Q: What is the target, and where does the binder sit?

A: It is an AP complex mu/sigma subunit domain-containing protein from Opisthokonta. A 63-residue minibinder lies across a helix, neighbouring strands and loops. All structures and outcomes here are computed, with no affinity measurements behind them.

Q: The target sequence is: MIYCIIGFNTNGENRFYRTYSEIDIEEVKSHFNNKSVSIRYLKNYNAVFHRYANMVIAVCVDKEENLLLVGTIINRLMQTFDLLISNICELNFVYALDRIYEVIDRFIMDGKIIEMEPIKLANALNNE

The starting binder is: MTKAEALAFVKENRNDFDKVMEEVEERFGMGLNGFDKLLKEAAEQDEEAQELYEAFVAGQISR

Co-folded model of the target and the binder:
Amino acid sequence: MIYCIIGFNTNGENRFYRTYSEIDIEEVKSHFNNKSVSIRYLKNYNAVFHRYANMVIAVCVDKEENLLLVGTIINRLMQTFDLLISNICELNFVYALDRIYEVIDRFIMDGKIIEMEPIKLANALNNE
Amino acid sequence: MTKAEALAFVKENRNDFDKVMEEVEERFGMGLNGFDKLLKEAAEQDEEAQELYEAFVAGQISR
């Protein structure tokens, strides 16, 4: 089960988030260590962090969740964002926030992964 | 498949996730969830295993 997904900049400012379980997103962010990819094993969850430029994506999951699958989720999210946003950077994320939330909500429902085809999803969102 | 075999396999092939998963399934009859569990359990007990696991996840993120 996915507990949350958080987008924040390297200064710690939130840009987007979704929570699917009770979790303190500021506590999660405190475990980011400035690596481009890191995995943290916390008492009640595991977290995968990915930094791209000055933006960070954190995905928190239950202790039994597959972290290779979490890696795939982040890859597919980034591919979909790249198809929908002409240049991935913090500024363009802020201007495309409604699209970012729509992408996330199509990938994840109630902490469960639905279907992640970046090209198919990007086409659906562009034709709506 | 043992933890040591899984780590050696990742270490040698970490740039090619699809190749790793294809060979893991073909040679050992193990799926993604089973392989992840072996790697994650190893990573929780050993720092070198943790670095390999993070590198493998990073390769997944960037492919």

How do they meet?

A: Binder helix 3 covers target Asn66, Leu67 and Leu68. Binder helix 4 follows the target strand carrying Val37, Ile39 and Tyr41, and reaches target Gly71 and Asn75. All mutations are in the binder, and the starting design is the initial running best.

Q: What does Lys40Ser/Ser62Arg do?

A: In helix 3, Lys40 rests against target Tyr41 and Leu67 and hydrogen-bonds to the backbone of target Lys63 and Glu65; Ser62, in helix 4, grazes target Asn75. The pair is expected to reduce affinity and is dropped. Ser40, probably too short, makes no lasting contact, Arg62 only skims the target, and binder Glu54 loses its salt bridge to target Lys35.

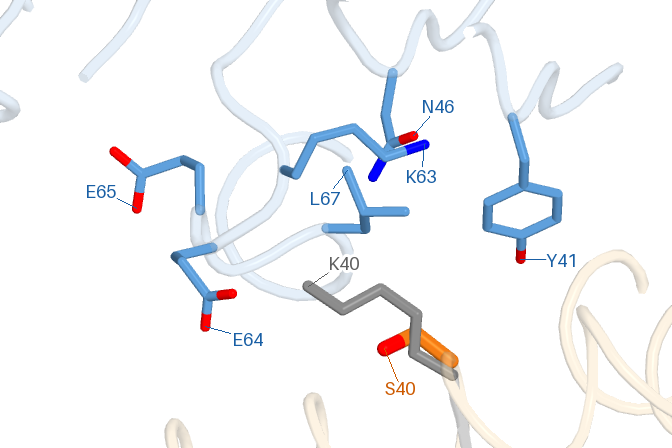
Lys40Ser near target Tyr41, Lys63, Glu65 and Leu67, with the old side chain gray, the new one orange and target residues blue. The close-ups each come from a single predicted structure, whose polar contacts are dashed; the text follows the consensus of the predictions, so the two can differ.

Q: And Leu32Tyr/Ala58Arg?

A: Leu32, in helix 3, touches target Leu68, and Ala58, in helix 4, touches target Val37. The calculation disfavors this design. Tyr32 adds target Leu69 and Leu121 and Arg58 keeps Val37, but the binder shifts and its Asp36 loses hydrogen bonds to the target backbone, which may outweigh the added packing.

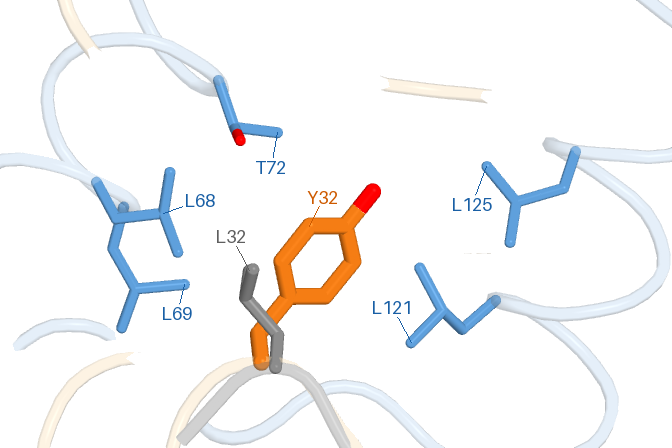
Leu32Tyr near target Leu68, Leu69 and Leu121, with the old binder superimposed on the new pose.

Q: What about Leu32Trp/Asn33Leu?

A: Leu32 meets target Leu68, while its neighbour Asn33 hydrogen-bonds to target Asn66. A large loss is predicted, and the binder cannot be placed reliably. Leucine's side chain cannot form that bond and tryptophan may be too bulky, but neither cause is isolated.

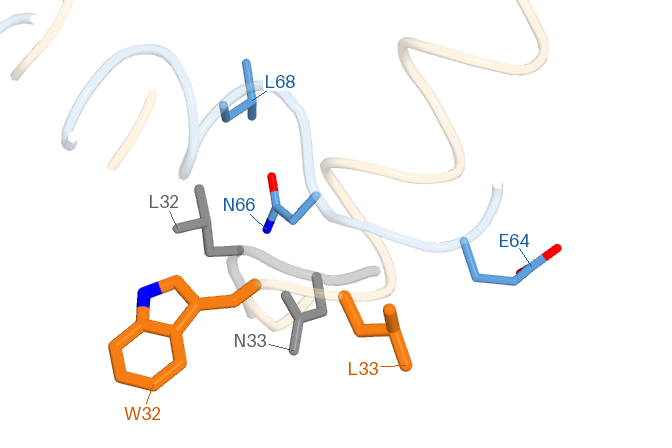
Leu32Trp/Asn33Leu overlaid on the earlier pose, near target Asn66 and Leu68.

Q: How does Asp36Val/Tyr53Ile fare?

A: Asp36 hydrogen-bonds to the backbone of target Leu67 and Leu68; Tyr53, in helix 4, lies against both and target Ile39. Predicted binding is reduced. Val36 touches the leucines without those bonds, and Ile53 retains only Ile39. Even beside hydrophobic side chains, exposed backbone probably needs a polar partner.

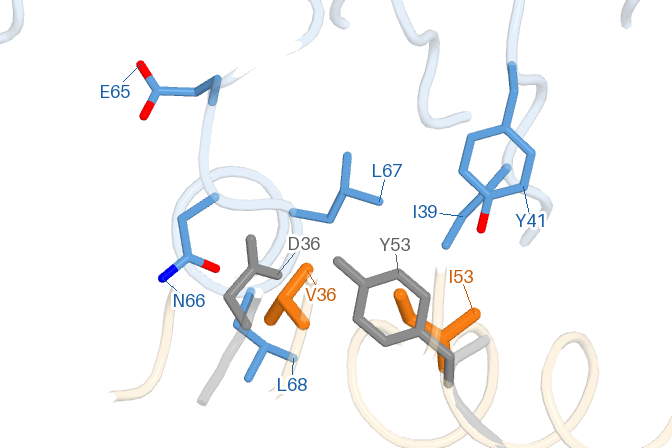
Asp36Val/Tyr53Ile near target Ile39, Leu67 and Leu68.

Q: What happens with Asn33Leu/Arg63Leu?

A: Asn33 bonds to target Asn66. Arg63, at the binder's tail, makes a backbone hydrogen bond with target Asn75 and sits near the like charge of target Arg76. The change is predicted to diminish binding sharply, leaving no trustworthy placement. This repeats the result with Asn33Leu, suggesting that its lost bond matters.

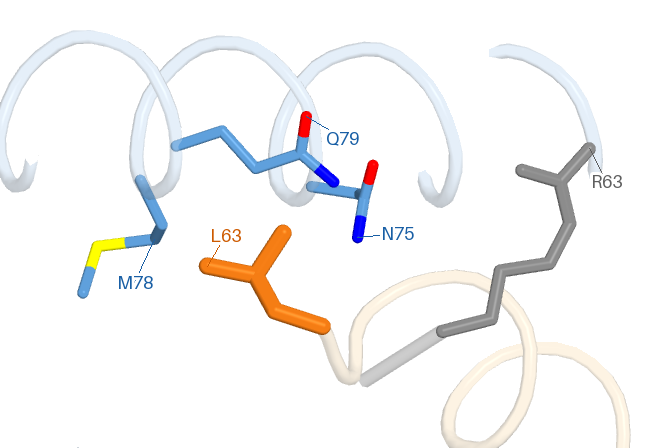
Arg63Leu overlaid on the earlier pose, near target Asn75 and Gln79.

Q: And Gln50Trp?

A: Gln50, in helix 4, hydrogen-bonds to target Tyr41 and the backbone of target Ile39. The mutation is expected to enhance affinity and becomes the running best. Trp50 lies against both residues, while binder Phe35 and Leu39 now reach target Leu68 and binder Leu32 reaches target Leu69. The added hydrophobic contact plausibly repays the lost bonds.

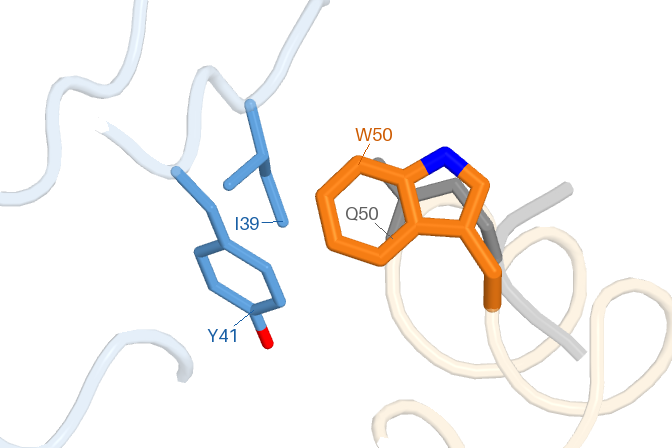
Gln50Trp beside target Ile39 and Tyr41.

Q: What comes of Phe35Asn/Arg63Ile?

A: Phe35, in helix 3, leans on target Leu68, and Arg63 now just brushes target Asn75 and Gln79. The design is strongly disfavored by the calculation, with no dependable bound structure. Small, polar asparagine probably covers leucine poorly, though Ile63 may contribute.

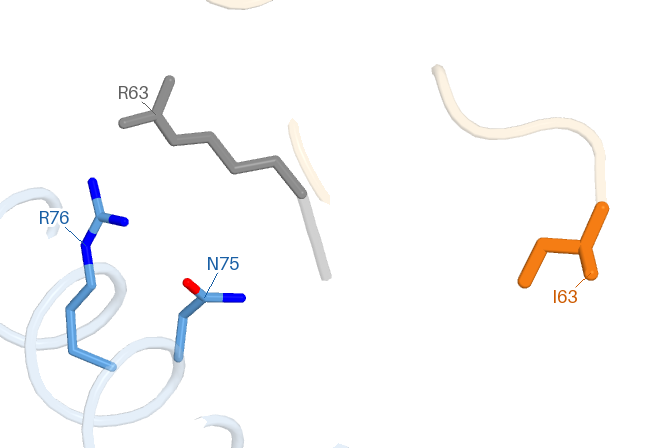
Arg63Ile overlaid on the earlier pose, near target Asn75 and Arg76.

Q: How about Asp36Glu/Leu39Ser?

A: Asp36 holds the backbone of target Leu67 and Leu68, and binder Leu39, a turn along, touches Leu68. Predicted binding is greatly reduced, and the placement is uncertain. Glutamate keeps the charge but may overshoot the backbone, while serine removes hydrophobic surface.

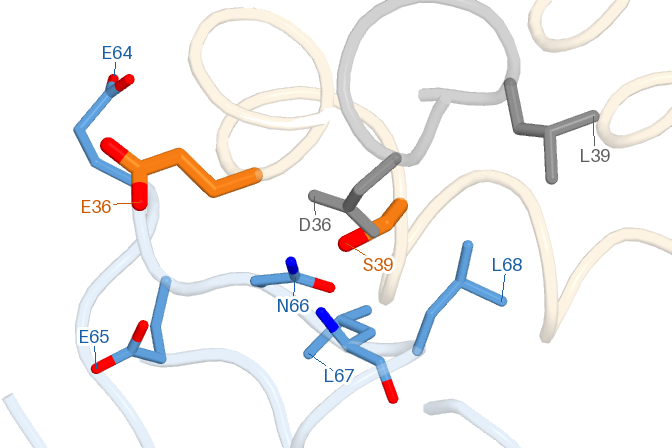
Asp36Glu/Leu39Ser overlaid on the earlier pose, near target Asn66, Leu67 and Leu68.

Q: What does Ala6Lys/Gly59Phe do?

A: Neither Ala6, in helix 1, nor Gly59, in helix 4, makes lasting target contact. There is a predicted gain, so both mutations join Trp50 in the running best. The new residues also stay off the target. Binder Lys40, Ala43 and Glu44 gain contacts with target Tyr41 as Trp50 leaves it. Replacing glycine might steady the helix, but the contacts give no clear explanation.

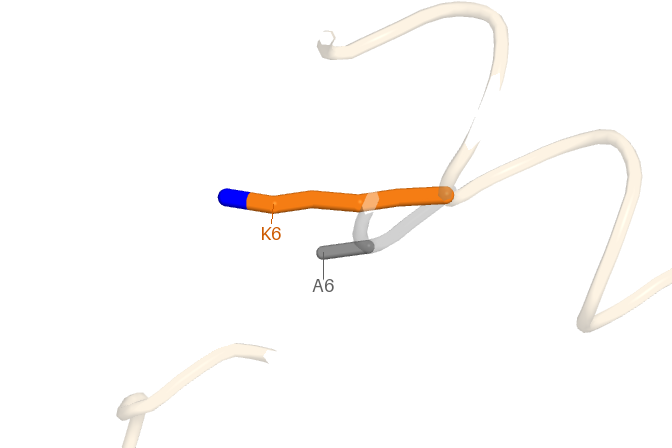
Ala6Lys, with no target residue near enough to draw.

Q: And Leu32Val/Ala58Pro?

A: Leu32 spans target Leu68 and Leu69, and Ala58 meets target Val37. The pair is expected to reduce affinity greatly, and no reliable complex emerges. Valine has less reach, and proline probably distorts helix 4.

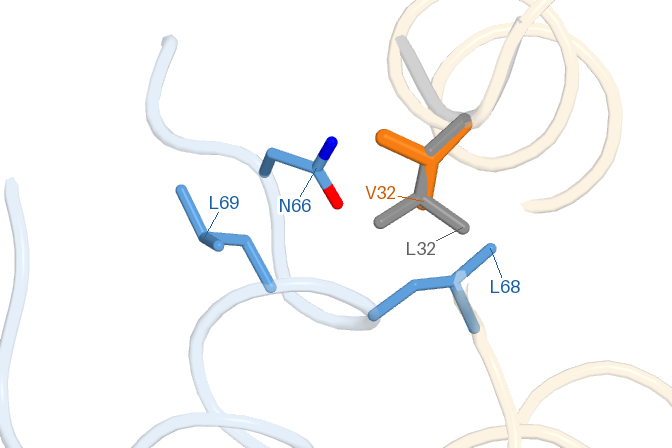
Leu32Val overlaid on the earlier pose, near target Leu68 and Leu69.

Q: What about Phe35Ile/Phe56Trp?

A: Phe35 rests on target Leu68, which Phe56, in helix 4, only grazes. The calculation strongly disfavors the design and leaves its position unresolved. Both replacements are hydrophobic, so shape may be the difficulty.

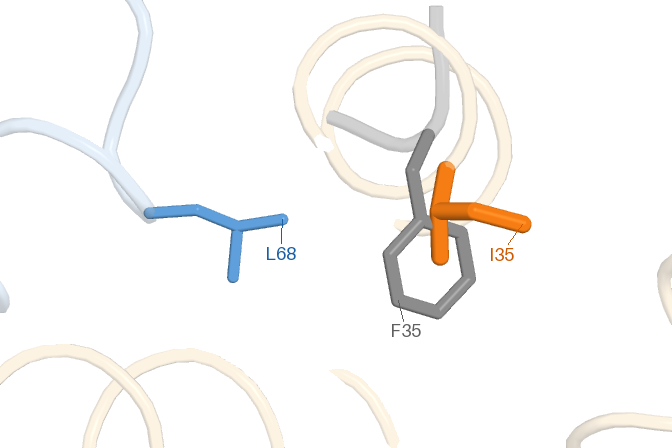
Phe35Ile overlaid on the earlier pose, beside target Leu68.

Q: How does Tyr53Ala/Arg63Ile fare?

A: Tyr53 bridges target Ile39, Tyr41, Leu67 and Leu68; Arg63 skims target Asn75 and Gln79. A large loss is predicted, without a credible placement. Removing the central ring probably leaves a gap. However, every design replacing Arg63 so far fares similarly, so the tail may matter too.

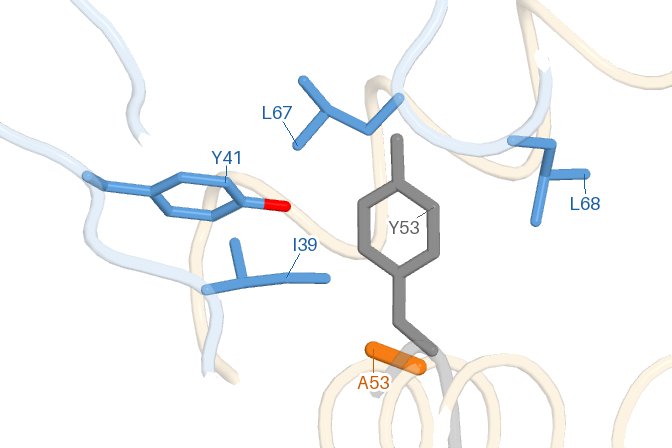
Tyr53Ala overlaid on the earlier pose, near target Ile39, Tyr41, Leu67 and Leu68.

Q: What happens with Gln60Gly/Ile61Leu?

A: Near the end of helix 4, Gln60 touches target Leu68 and Gly71. Ile61 nestles among target Val37, His50, Gly71 and Ile74, its backbone bonding to target Asn75. Predicted binding is much reduced. Leu61 keeps those neighbours, but the Asn75 bond passes to Gly60, which loses glutamine's packing. Glycine may loosen the helix end, or leucine may fit less well.

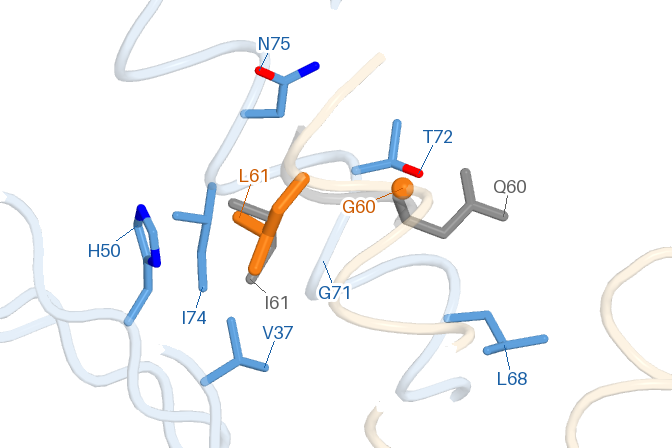
Gln60Gly/Ile61Leu near target Val37, His50, Gly71, Ile74 and Asn75.

Q: And Leu32Phe/Trp50Gln?

A: Leu32 touches target Leu68 and Leu69, while Trp50 by now only brushes target Lys35 and Ile39. The pair is predicted to boost binding and becomes the running best, retaining Lys6 and Phe59. Phe32 covers target Asn66 as well as both leucines, and Gln50 restores its hydrogen bonds to target Ile39 and Tyr41. Either may help. Phenylalanine perhaps adds surface without tyrosine's hydroxyl or tryptophan's bulk, although those came with different partner mutations.

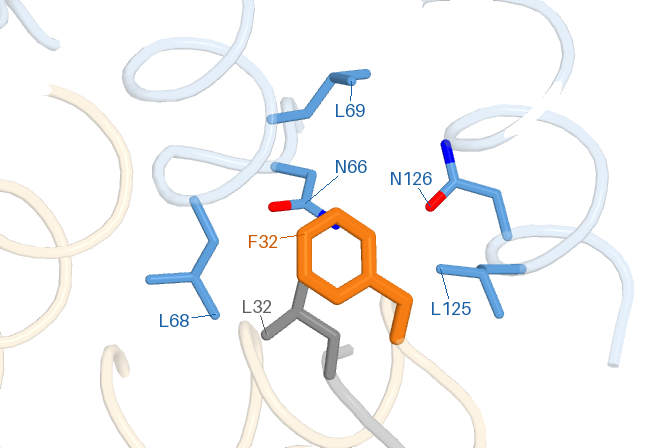
Leu32Phe near target Asn66, Leu68 and Leu69.

Q: What comes of Phe35Tyr/Ala58Asn?

A: Phe35 contacts target Leu68, and Ala58 contacts target Val37. The calculation heavily disfavors the change. Both contacts survive, though binder Phe56 leaves Leu68. Polar groups may suit these hydrophobic spots poorly, but the contacts hardly explain so large an effect.

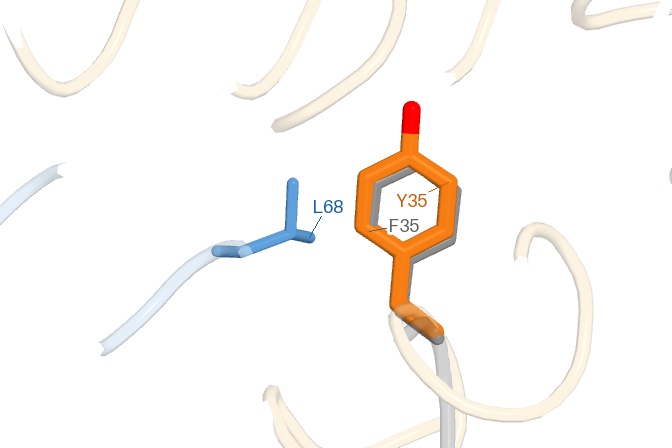
Phe35Tyr beside target Leu68.

Q: How about Phe35Val/Leu39Met?

A: Both original residues lean on target Leu68. The result is a predicted loss. Val35 still touches it, but Met39 makes no lasting contact, so the target leucine is probably less well enclosed.

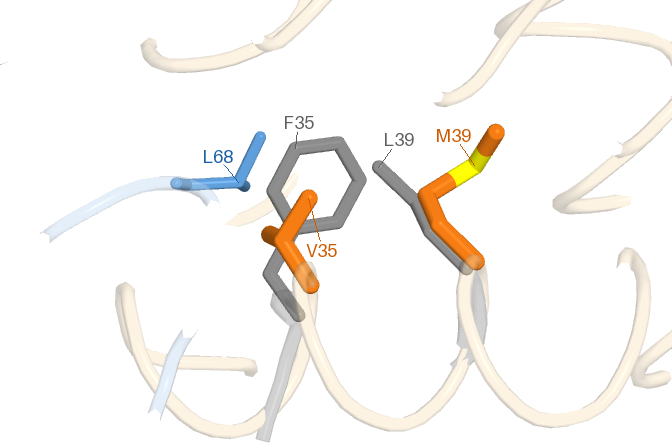
Phe35Val/Leu39Met beside target Leu68.

Q: What does Lys40Arg/Gln60Gly do?

A: Lys40 bonds to the backbone of target Glu65 and touches target Leu67. Gln60 lies against target Leu68 and Gly71 and hydrogen-bonds to target Thr72. The design is expected to reduce affinity. Arg40 bonds to the backbone of target Lys63 and Glu65 but leaves Leu67, and Gly60 merely grazes the target. The lost packing and Thr72 bond probably outweigh arginine's addition.

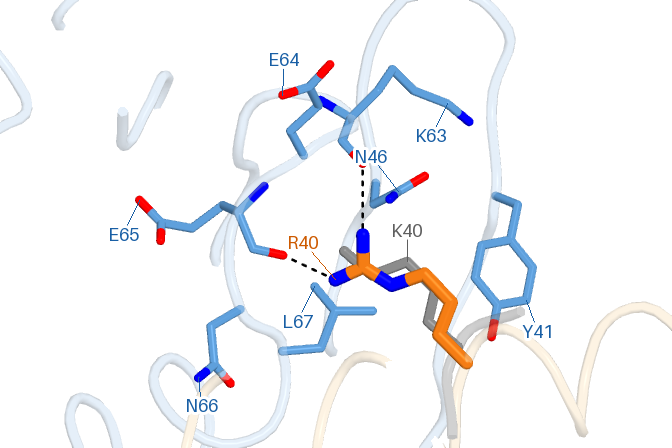
Lys40Arg near target Lys63, Glu65 and Leu67.

Q: And Lys40Ala/Ala58Gln?

A: Lys40 links target Glu65 and Leu67, and Ala58 sits against target Val37. Predicted binding falls steeply, with no convincing bound arrangement. Alanine cannot reach like lysine, and glutamine may crowd Val37.

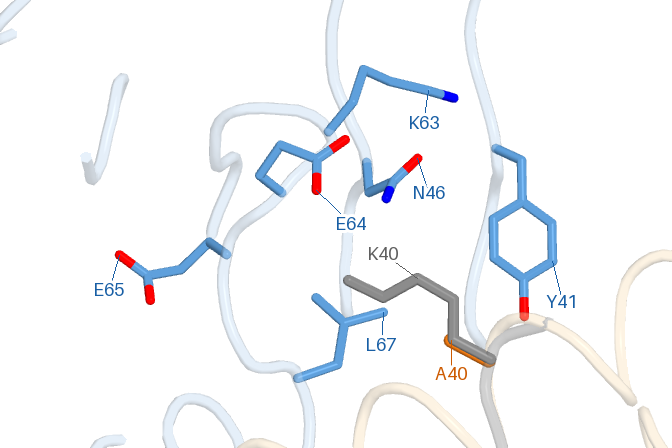
Lys40Ala overlaid on the earlier pose, near target Glu65 and Leu67.

Q: Which design is best overall?

A: The one carrying Ala6Lys/Leu32Phe/Gly59Phe, with position 50 back to glutamine. Its predicted binding is greatly improved over the start, and its interface is modelled with confidence.

Its sequence is: MTKAEKLAFVKENRNDFDKVMEEVEERFGMGFNGFDKLLKEAAEQDEEAQELYEAFVAFQISR

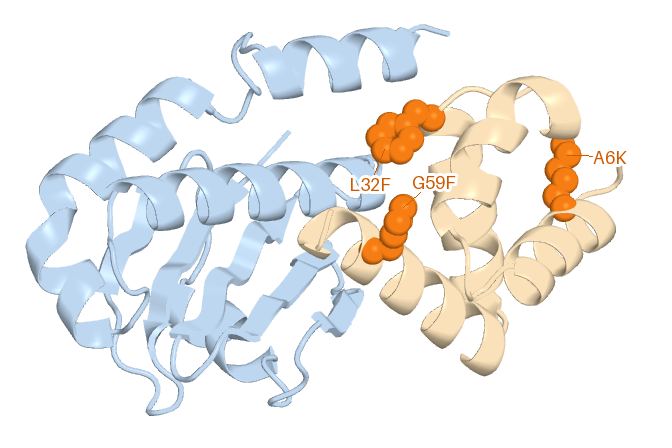
The whole final complex, with the target pale blue, the binder pale orange and side chains that differ from the start as orange spheres.

Q: What does this target want from a binder?

A: The predictions favor hydrophobic cover around target Leu68, from binder Phe32, Phe35, Leu39 and Phe56, with the ring of Tyr53 bridging to target Ile39. Binder Val57, a small Ala58 and Ile61 continue that surface over target Val37 and towards Ile74.

They also favor polar side chains of suitable length: binder Asn33 for target Asn66, Asp36 for the backbone of target Leu67 and Leu68, and Lys40 for that of target Glu65. Binder Glu54 pairs with target Lys35, and Gln60 with target Thr72. Along target Ile39 and Tyr41, binder position 50 takes glutamine or tryptophan depending on context.

Designs that remove these polar anchors, shrink or add polarity to the cover on Leu68, replace Ala58 or Arg63, or put glycine at 60 are disfavored. Those mutations all come in pairs, so each individual preference remains an inference.